# Refining a minibinder against molybdopterin-guanine dinucleotide biosynthesis protein B

The target was molybdopterin-guanine dinucleotide biosynthesis protein B from an unclassified Candidatus Bipolaricaulota organism, and the starting design was a helical minibinder of 87 residues. All structures and changes in binding described here came from computation, not experiment.

Target sequence: MGRKRPHTGEAARPGARRAGAPAGGQLKAVAFIGHKGSGKTAFICELIPVLRARGFRVGTVKHVSPQVEPDSPGKDTHRHRLAGAERVLMYSDRHGALFWDHHGTDVSDFIRRFLGDLDLVILEGFKTSPYPKIEIYSSGEPLAGRIPVLAVITDRAVVVPNGIEVLPKDPEAVADFIEAEVPEFPF

Starting design: SDERAARRQALFDSLSPESRARLEEYVADPENIGNWNELNEIFAAEGLSYRESVILSALVEFAAIDRARENGGIPASYLRLLADDDQ

Computed backbone of the complex, before any changes:
């Protein structure tokens, strides 16, 4: 049985855009990084509903290796791309997908173009990008020792450099940190 | 967040002339993109906290990327670094 959420005033909702704000220039962005198997995807999936309940419109970007084909060989959409279509839009009752190839542009251009009307973008991966980073830590040597991060998320003991916040693996605590500490970036 | 943005602007405004010159040199050369150690060193020399340094470095890096885009494109070395990023 779901609870009704109370109405909030426009000024009280996190992430709400004010009238007259530039559309592409005021978007929070944060990257979640961590070793393979640290649970990045699982945690992000737990975090998104918490952020949405707080009024954030959330987009995501996932880095994948160059060997990953975004569309299946033999599918009609893949065949359209191989034939030279610049972009392929797949439309169904419940889903949409857009496939294209790009040639040497920065991920921030795609965030601006496709996610710029949102309030918050979570990047999964992108440890070499300029976005502020939060590490999800499970074991081994933390990335925080060699990659600048704002925080490390873990329920385990960890040693991190001074200035890095250690947060529990709790989506509410992480959402609090994101609201307080992650800036809006110009795109 | 408005308070934090104003604080960040005040920190930029308070930088020494030497540090501002180093930041301008950083932004002017697109081959600097991705050089976190240089940016962190500049802000640490100004006495900024670690967290402030990380956030301000990100903002400077975006300015450098914007400058490179305007002036002939983002370096292939940086785009390859992003393409090989698997974490």
């Amino acid at each position: 049985m779901g609870r009704k959420r109370p109405h909030t005033g426009e000024a009280a909702r996190p992430g709400a855009r004010r009238a007259g704000a530039p559309a592409g220039g005021q978007l929070k962005a944060v990257a979640f990084i961590g070793h393979k198997g640290s649970g990045k995807t699982a945690f992000i999936c737990e975090l998104i509903p918490v952020l949405r309940a707080r009024g954030f419109r959330v987009g995501t970007v996932k880095h994948v290796s160059p060997q990953v084909e975004p569309d299946s060989p033999g599918k009609d959409t893949h065949r359209h791309r191989l034939a030279g279509a610049e972009r392929v839009l797949m439309y169904s009752d419940r889903h949409g997908a857009l496939f294209w190839d790009h040639h040497g542009t920065d991920v921030s251009d795609f965030i601006r173009r496709f996610l710029g009307d949102l309030d918050l973008v979570i990047l999964e991966g992108f440890k070499t990008s300029p976005y502020p980073k939060i590490e999800i830590y499970s074991s081994g040597e933390p990335l925080a020792g060699r990659i600048p991060v704002l925080a490390v998320i873990t329920d385990r003991a960890v040693v991190v450099p001074n200035g890095i916040e250690v947060l529990p693996k709790d989506p509410e605590a992480v959402a609090d940190f994101i609201e307080a500490e992650v800036p809006e970036f110009p795109f | 967040s408005d308070e934090r943005a104003a604080r960040r602007q005040a920190l930029f405004d308070s930088l020494s002339p030497e540090s501002r010159a180093r930041l301008e040199e950083y932004v002017a050369d697109p081959e600097n993109i991705g050089n976190w150690n240089e940016l962190n060193e500049i802000f640490a020399a100004e006495g900024l906290s670690y967290r402030e340094s990380v956030i301000l470095s990100a903002l400077v890096e975006f300015a450098a990327i914007d400058r490179a885009r305007e002036n002939g494109g983002i370096p292939a070395s940086y785009l390859r670094l992003l393409a090989d990023d698997d974490q």

Helix 4 of the binder supplied much of the interface. At one end, Y50 hydrogen-bonded to the backbone of target V149, and R51 formed salt bridges with target E165 and E181. In the middle, V54, I55, A58, L59, E61, F62 and I65 covered a largely nonpolar target surface made of P130, Y131, L150, P183 and F185. Farther along, R69 paired with target D109.

On the flanks, binder R4 hydrogen-bonded to the backbone of target A180, while helix 5 and the tail lay against target H63, D106 and the loop around K127. Each round mutated the best design so far, called the template, and was judged against it.

## Round 1: V54→L, Y78→F and D85→N

The variant carrying V54→L, Y78→F and D85→N ranked worse than the starting design and was dropped. In helix 4, L54 reached beyond target L150 to P132, P148 and V149. In helix 5, F78 rested on target P130, which the tyrosine had only grazed.

In the tail, neutral N85 kept backbone hydrogen bonds to the target loop but lost the aspartate's salt bridge with K127 and its bonds to T128. Binder F62 also left target P130 and Y131. These losses may have outweighed the added packing, though no single mutation could be blamed.

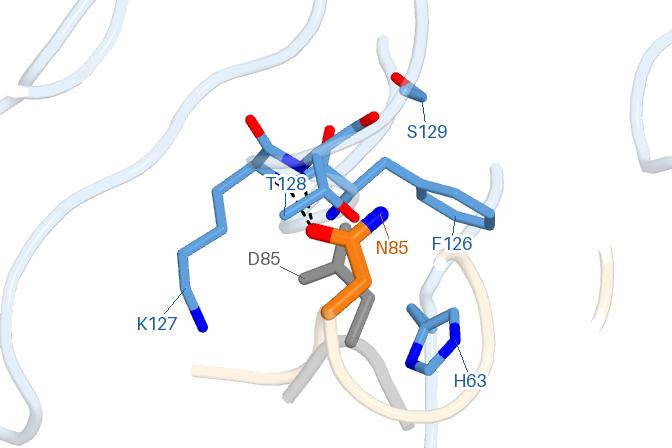
D85→N near target H63, F126, K127 and T128, with the old side chain in gray, the new one in orange and target residues in blue. Only one of the repeated predictions is pictured each time, with dashes for its possible hydrogen bonds; the description keeps to bonds found in a majority of the models.

## Round 2: R51→Q, E61→D and L81→I

With R51→Q, E61→D and L81→I, predicted affinity decreased sharply, and the template stayed. The variant had no reliable placement on the target, so its contacts could not be read. Glutamine lacks the charge that R51 had offered target E165 and E181, making this a plausible cause. However, the other mutations also altered side chains that had touched target P130 and T128.

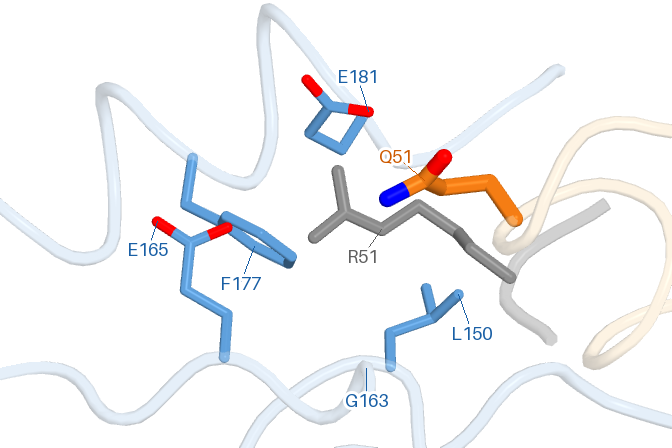
R51→Q beside target L150, E165, F177 and E181.

## Round 3: A58→S, L59→F and Q87→D

Together, A58→S, L59→F and Q87→D scored above the starting design, and all were carried into a new template. In helix 4, S58 kept alanine's contact with target F185 and added a hydrogen bond to the backbone of P130. Serine can supply such a bond while taking up little extra room.

The larger F59 covered target P183 as well as F185. At the binder's tip, D87 traded packing against target K127 for a salt bridge with K40. Some contacts elsewhere lapsed, including the bond from binder L82 to target H63. Any of the mutations could have contributed to the gain.

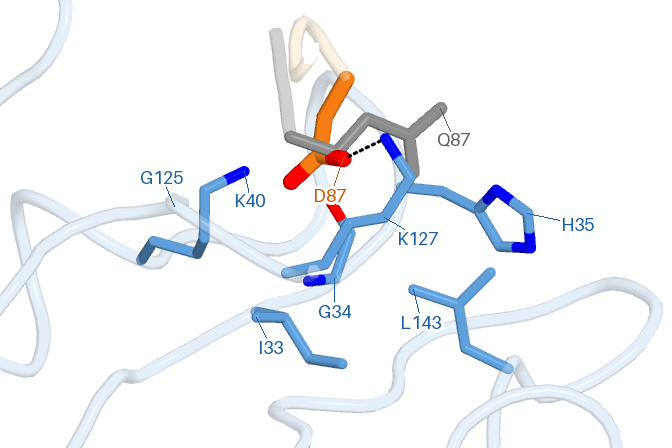
Q87→D near target G34, H35, K40 and K127.

## Round 4: S58→N, F59→H and Y78→R

Predicted binding was far weaker after S58→N, F59→H and Y78→R, so the template was kept. No dependable model of the complex emerged. Asparagine may have been too bulky for serine's place beside target P130, and histidine brought polarity to the nonpolar P183 and F185. Arginine added a charge where Y78 had made little contact. Their effects could not be separated.

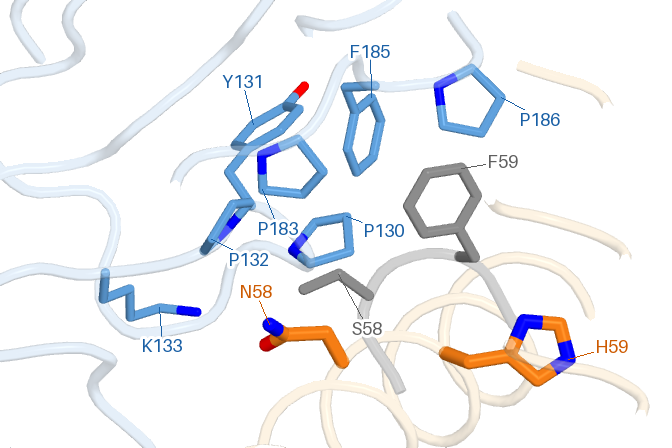
S58→N and F59→H with target P130, P132, P183 and F185.

## Round 5: R4→E, S58→D and Y78→F

The combination of R4→E, S58→D and Y78→F ranked far worse and was discarded. Its position on the target was uncertain. In the template, R4 had bonded to the backbone of target E179, despite lying near the like charge of K28. Glutamate cannot donate that hydrogen bond, and aspartate at 58 would put a charge against target F185. Both were possible costs, while F78 removed only a peripheral hydroxyl.

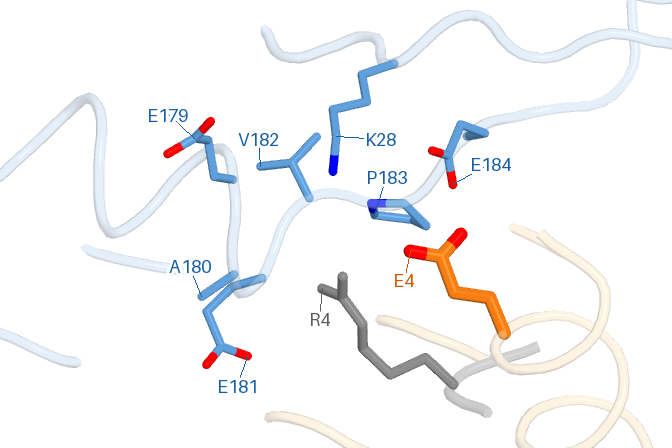
R4→E near target K28, E179, A180 and E181.

## Round 6: R4→D, I55→D and F59→L

Introducing R4→D, I55→D and F59→L decreased predicted affinity, leaving the template in place. D4 lost the bond to target E179 and only brushed P183 and E184. Neither D55 nor L59 held a lasting contact, whereas their predecessors had together covered target L150, P183 and F185. Binder R51 also lost its salt bridge with target E165.

Leucine had already served at 59 in the starting design. The new charges were therefore likelier culprits, especially D55, since burying a carboxylate on a nonpolar surface strips away its water without supplying a partner.

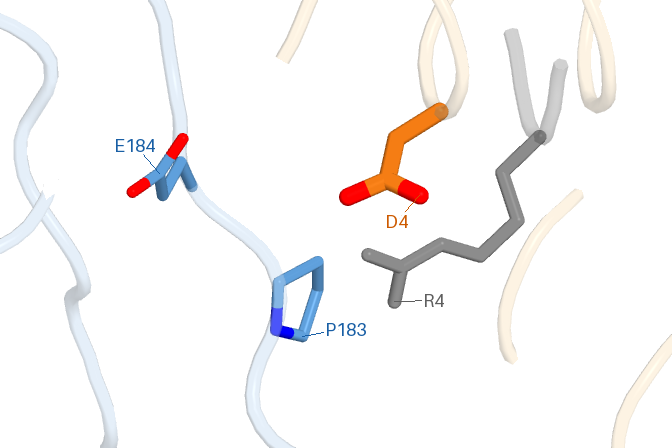
R4→D with target P183 and E184.

## Round 7: A63→Y

On its own, A63→Y scored below the template and was not kept. Neither residue at this helix 4 position touched the target consistently, yet the binder docked differently. The contacts did not explain the result.

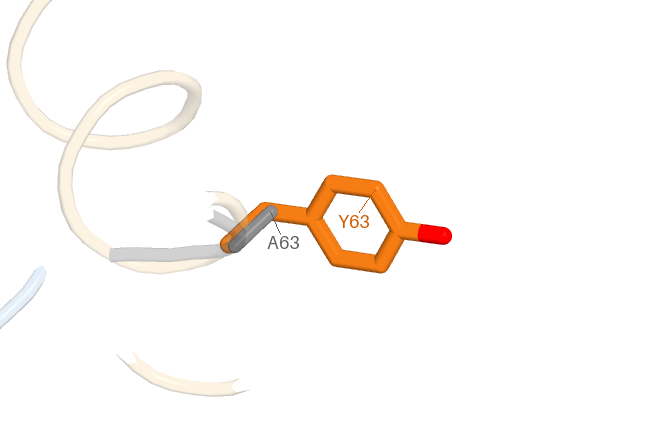
A63→Y in the binder, with no target residue close enough to be drawn.

## Round 8: R4→W

R4→W gave much weaker predicted binding and was set aside. Tryptophan lay against target F187 in an altered pose, and the backbone bond to E179 was gone. This single mutation suggested that arginine's long reach and hydrogen bonding were worth more here than an aromatic contact, even with target K28 nearby.

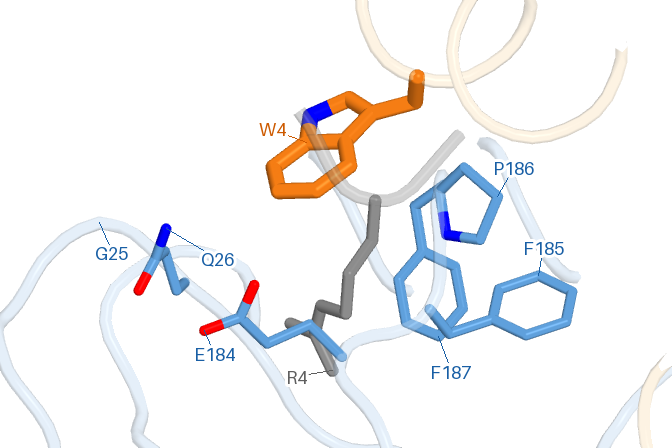
R4→W near target E184, F185, P186 and F187.

## Round 9: R51→D, I55→D and F62→N

The variant with R51→D, I55→D and F62→N scored far below the template, which remained. It could not be placed with confidence. All these mutations worked against the chemistry of helix 4's interface. D51 would face acidic target E165 and E181, D55 would meet nonpolar L150 and P183, and N62 removed a ring that had lain on Y131, P186 and F187. Any could have been damaging.

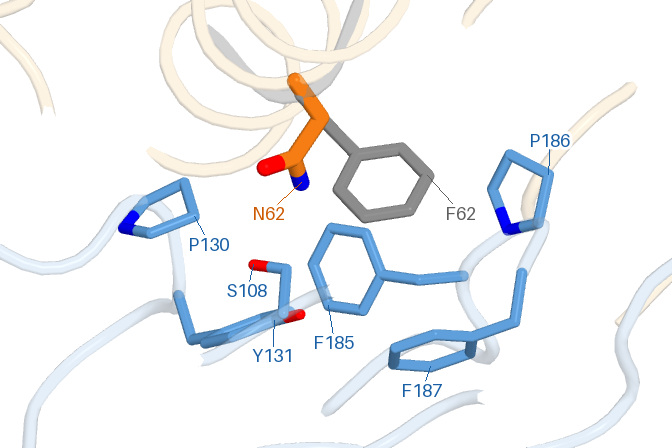
F62→N beside target P130, Y131, F185, P186 and F187.

## Round 10: Y50→T, E61→L and L79→S

Y50→T, E61→L and L79→S ranked worse as a group and were dropped. The binder shifted, and the short T50 lost tyrosine's bond to target V149 while scarcely reaching G163 and I164. L61 left target P130 and merely skimmed K127 and P148. S79 gave up leucine's packing on target G104, T105 and D106. The loss may thus have been spread across the interface.

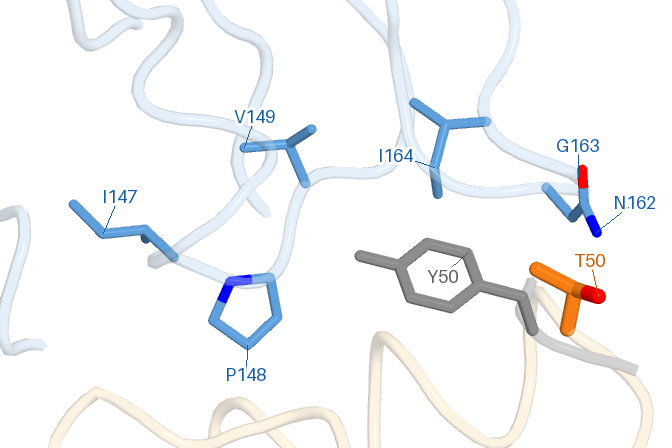
Y50→T near target V149, G163 and I164.

## Round 11: R4→I, I65→V and A83→E

Predicted affinity decreased steeply with R4→I, I65→V and A83→E, and none was retained. In a changed pose, I4 rested on target E184, F185 and P186 instead of bonding to E179. The smaller V65 touched target T128 in place of P130, and E83 lost alanine's faint contact with H63. The outcome fitted a preference for arginine at 4, without isolating it.

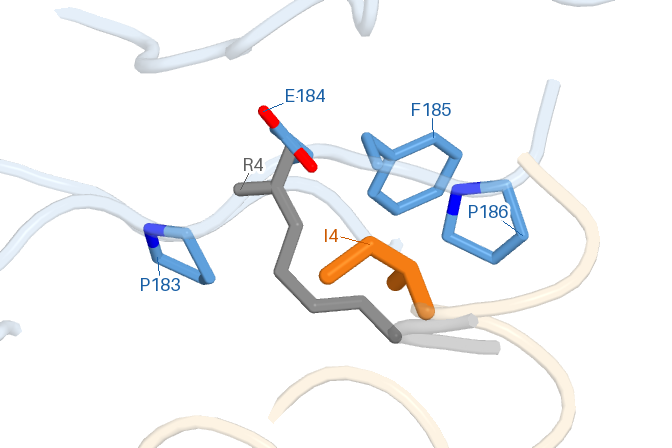
R4→I with target P183, E184, F185 and P186.

## Round 12: Y50→E

The single mutation Y50→E ranked far worse, so tyrosine stayed. The binder sat differently, with glutamate touching target G163 but losing both I164 and the backbone bond to V149. Tyrosine combines a broad ring with a hydrogen-bond donor at its tip, and neither glutamate nor the earlier threonine appeared able to match it.

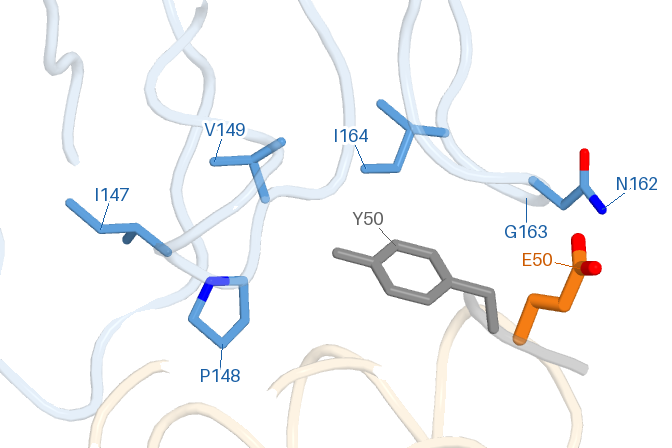
Y50→E beside target V149, G163 and I164.

## Round 13: V54→Y

V54→Y scored about level with the template and was not adopted. Tyrosine extended valine's packing from target L150 to P132, P148 and V149, and bonded to the backbones of K133 and P148. Meanwhile, binder W36 lost target P148, and binder F62 exchanged target P186 and F187 for P130. The site had room for a large residue, but the gains may have been offset by these rearrangements.

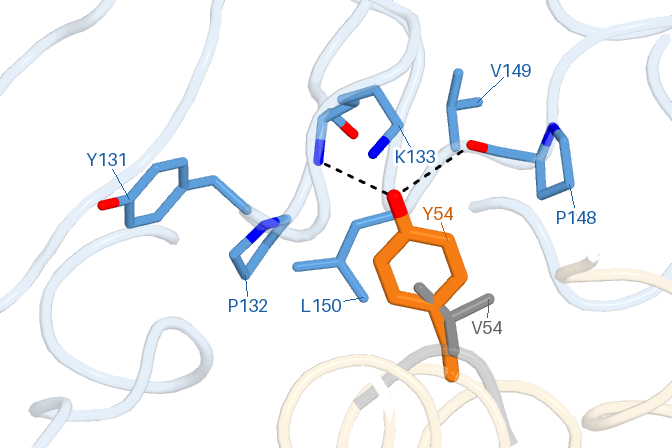
V54→Y among target P132, K133, P148, V149 and L150.

## Round 14: E61→V

Predicted binding was weaker with E61→V, and the template was unchanged. The binder moved, leaving valine against target P148 rather than P130. Glutamate's unbranched stem may suit packing on that proline while its charge stays in water. The earlier aspartate and leucine variants also ranked worse, although both carried other mutations.

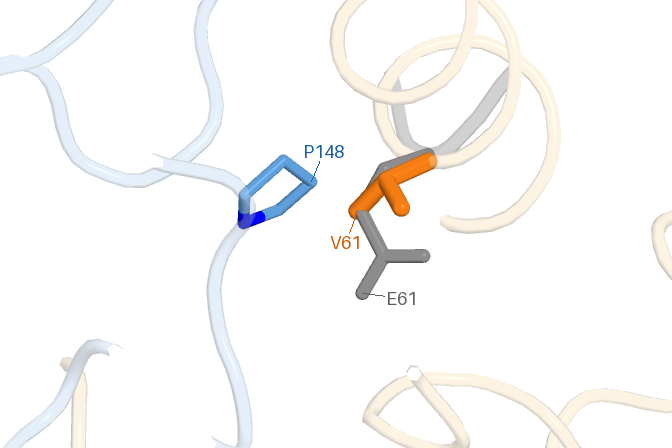
E61→V with target P148.

## Round 15: S1→Q, F59→M and L81→I

With S1→Q, F59→M and L81→I, predicted affinity was essentially unchanged, and the template was retained. Q1 stayed at the margin, near target K28 and E184. M59 covered target P183 and F185 just as phenylalanine had, suggesting that nonpolar bulk mattered more than aromaticity. I81 sat more closely against target T128, and its tolerance here made it a less likely cause of the decrease in round 2.

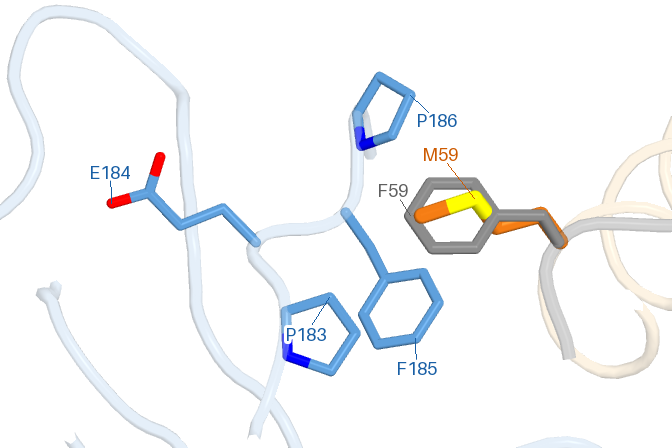
F59→M near target P183 and F185.

## Round 16: F62→L

F62→L increased predicted affinity and became the new template. Phenylalanine had touched target Y131, P186 and F187, whereas leucine settled among P130, Y131 and F185. Binder S58 gained packing on target P132, and binder L82 and D85 gained contacts with target H63, though binder I74 left target D106. The smaller, still nonpolar side chain probably let helix 4 seat better.

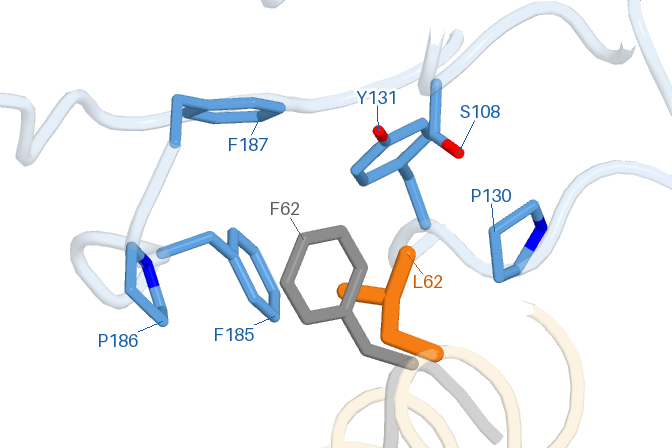
F62→L among target P130, Y131, F185 and P186.

## What the predictions favor for this target

The best design came from round 16 and carried A58→S, L59→F, F62→L and Q87→D. It ranked far better than the start, with a confidently modelled interface.

Final design: SDERAARRQALFDSLSPESRARLEEYVADPENIGNWNELNEIFAAEGLSYRESVILSSFVELAAIDRARENGGIPASYLRLLADDDD

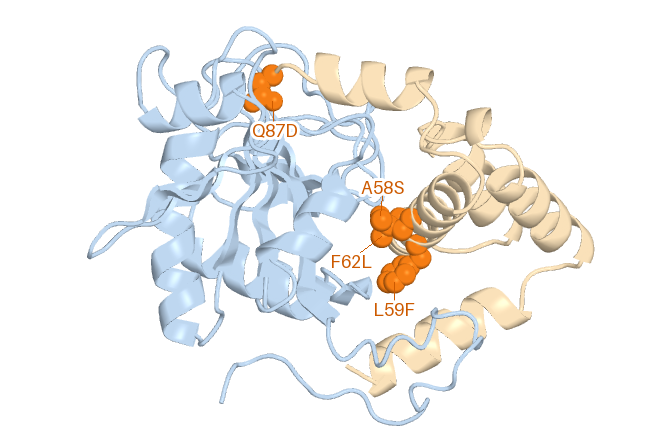
The whole final complex, with the target in pale blue, the binder in pale orange and side chains that differ from the start as orange spheres.

The predictions favored a helix with a nonpolar center over target P130, Y131, P132, L150, P183 and F185. That meant isoleucine at binder positions 55 and 65, phenylalanine or methionine at 59, and leucine at 62, the only improvement isolated by a single mutation. Position 54 accepted valine or tyrosine. A small serine at 58 reached the target backbone, though it was introduced only in combination.

Around that center, single mutations supported keeping R4, Y50 and E61. Combined mutations gave less direct support for R51 opposite target E165 and E181, and for D85 at target K127. In the final model, binder D66 and R69 also paired with target R112 and D106. The salt bridge from D87 was no longer seen, leaving its value uncertain.

The predictions argued against charges or larger polar side chains in the nonpolar center, and against giving up the backbone hydrogen bonds made by binder R4 and Y50. Extra bulk alone brought no predicted benefit at 54 or 63, and at 62 the smaller hydrophobic residue was preferred.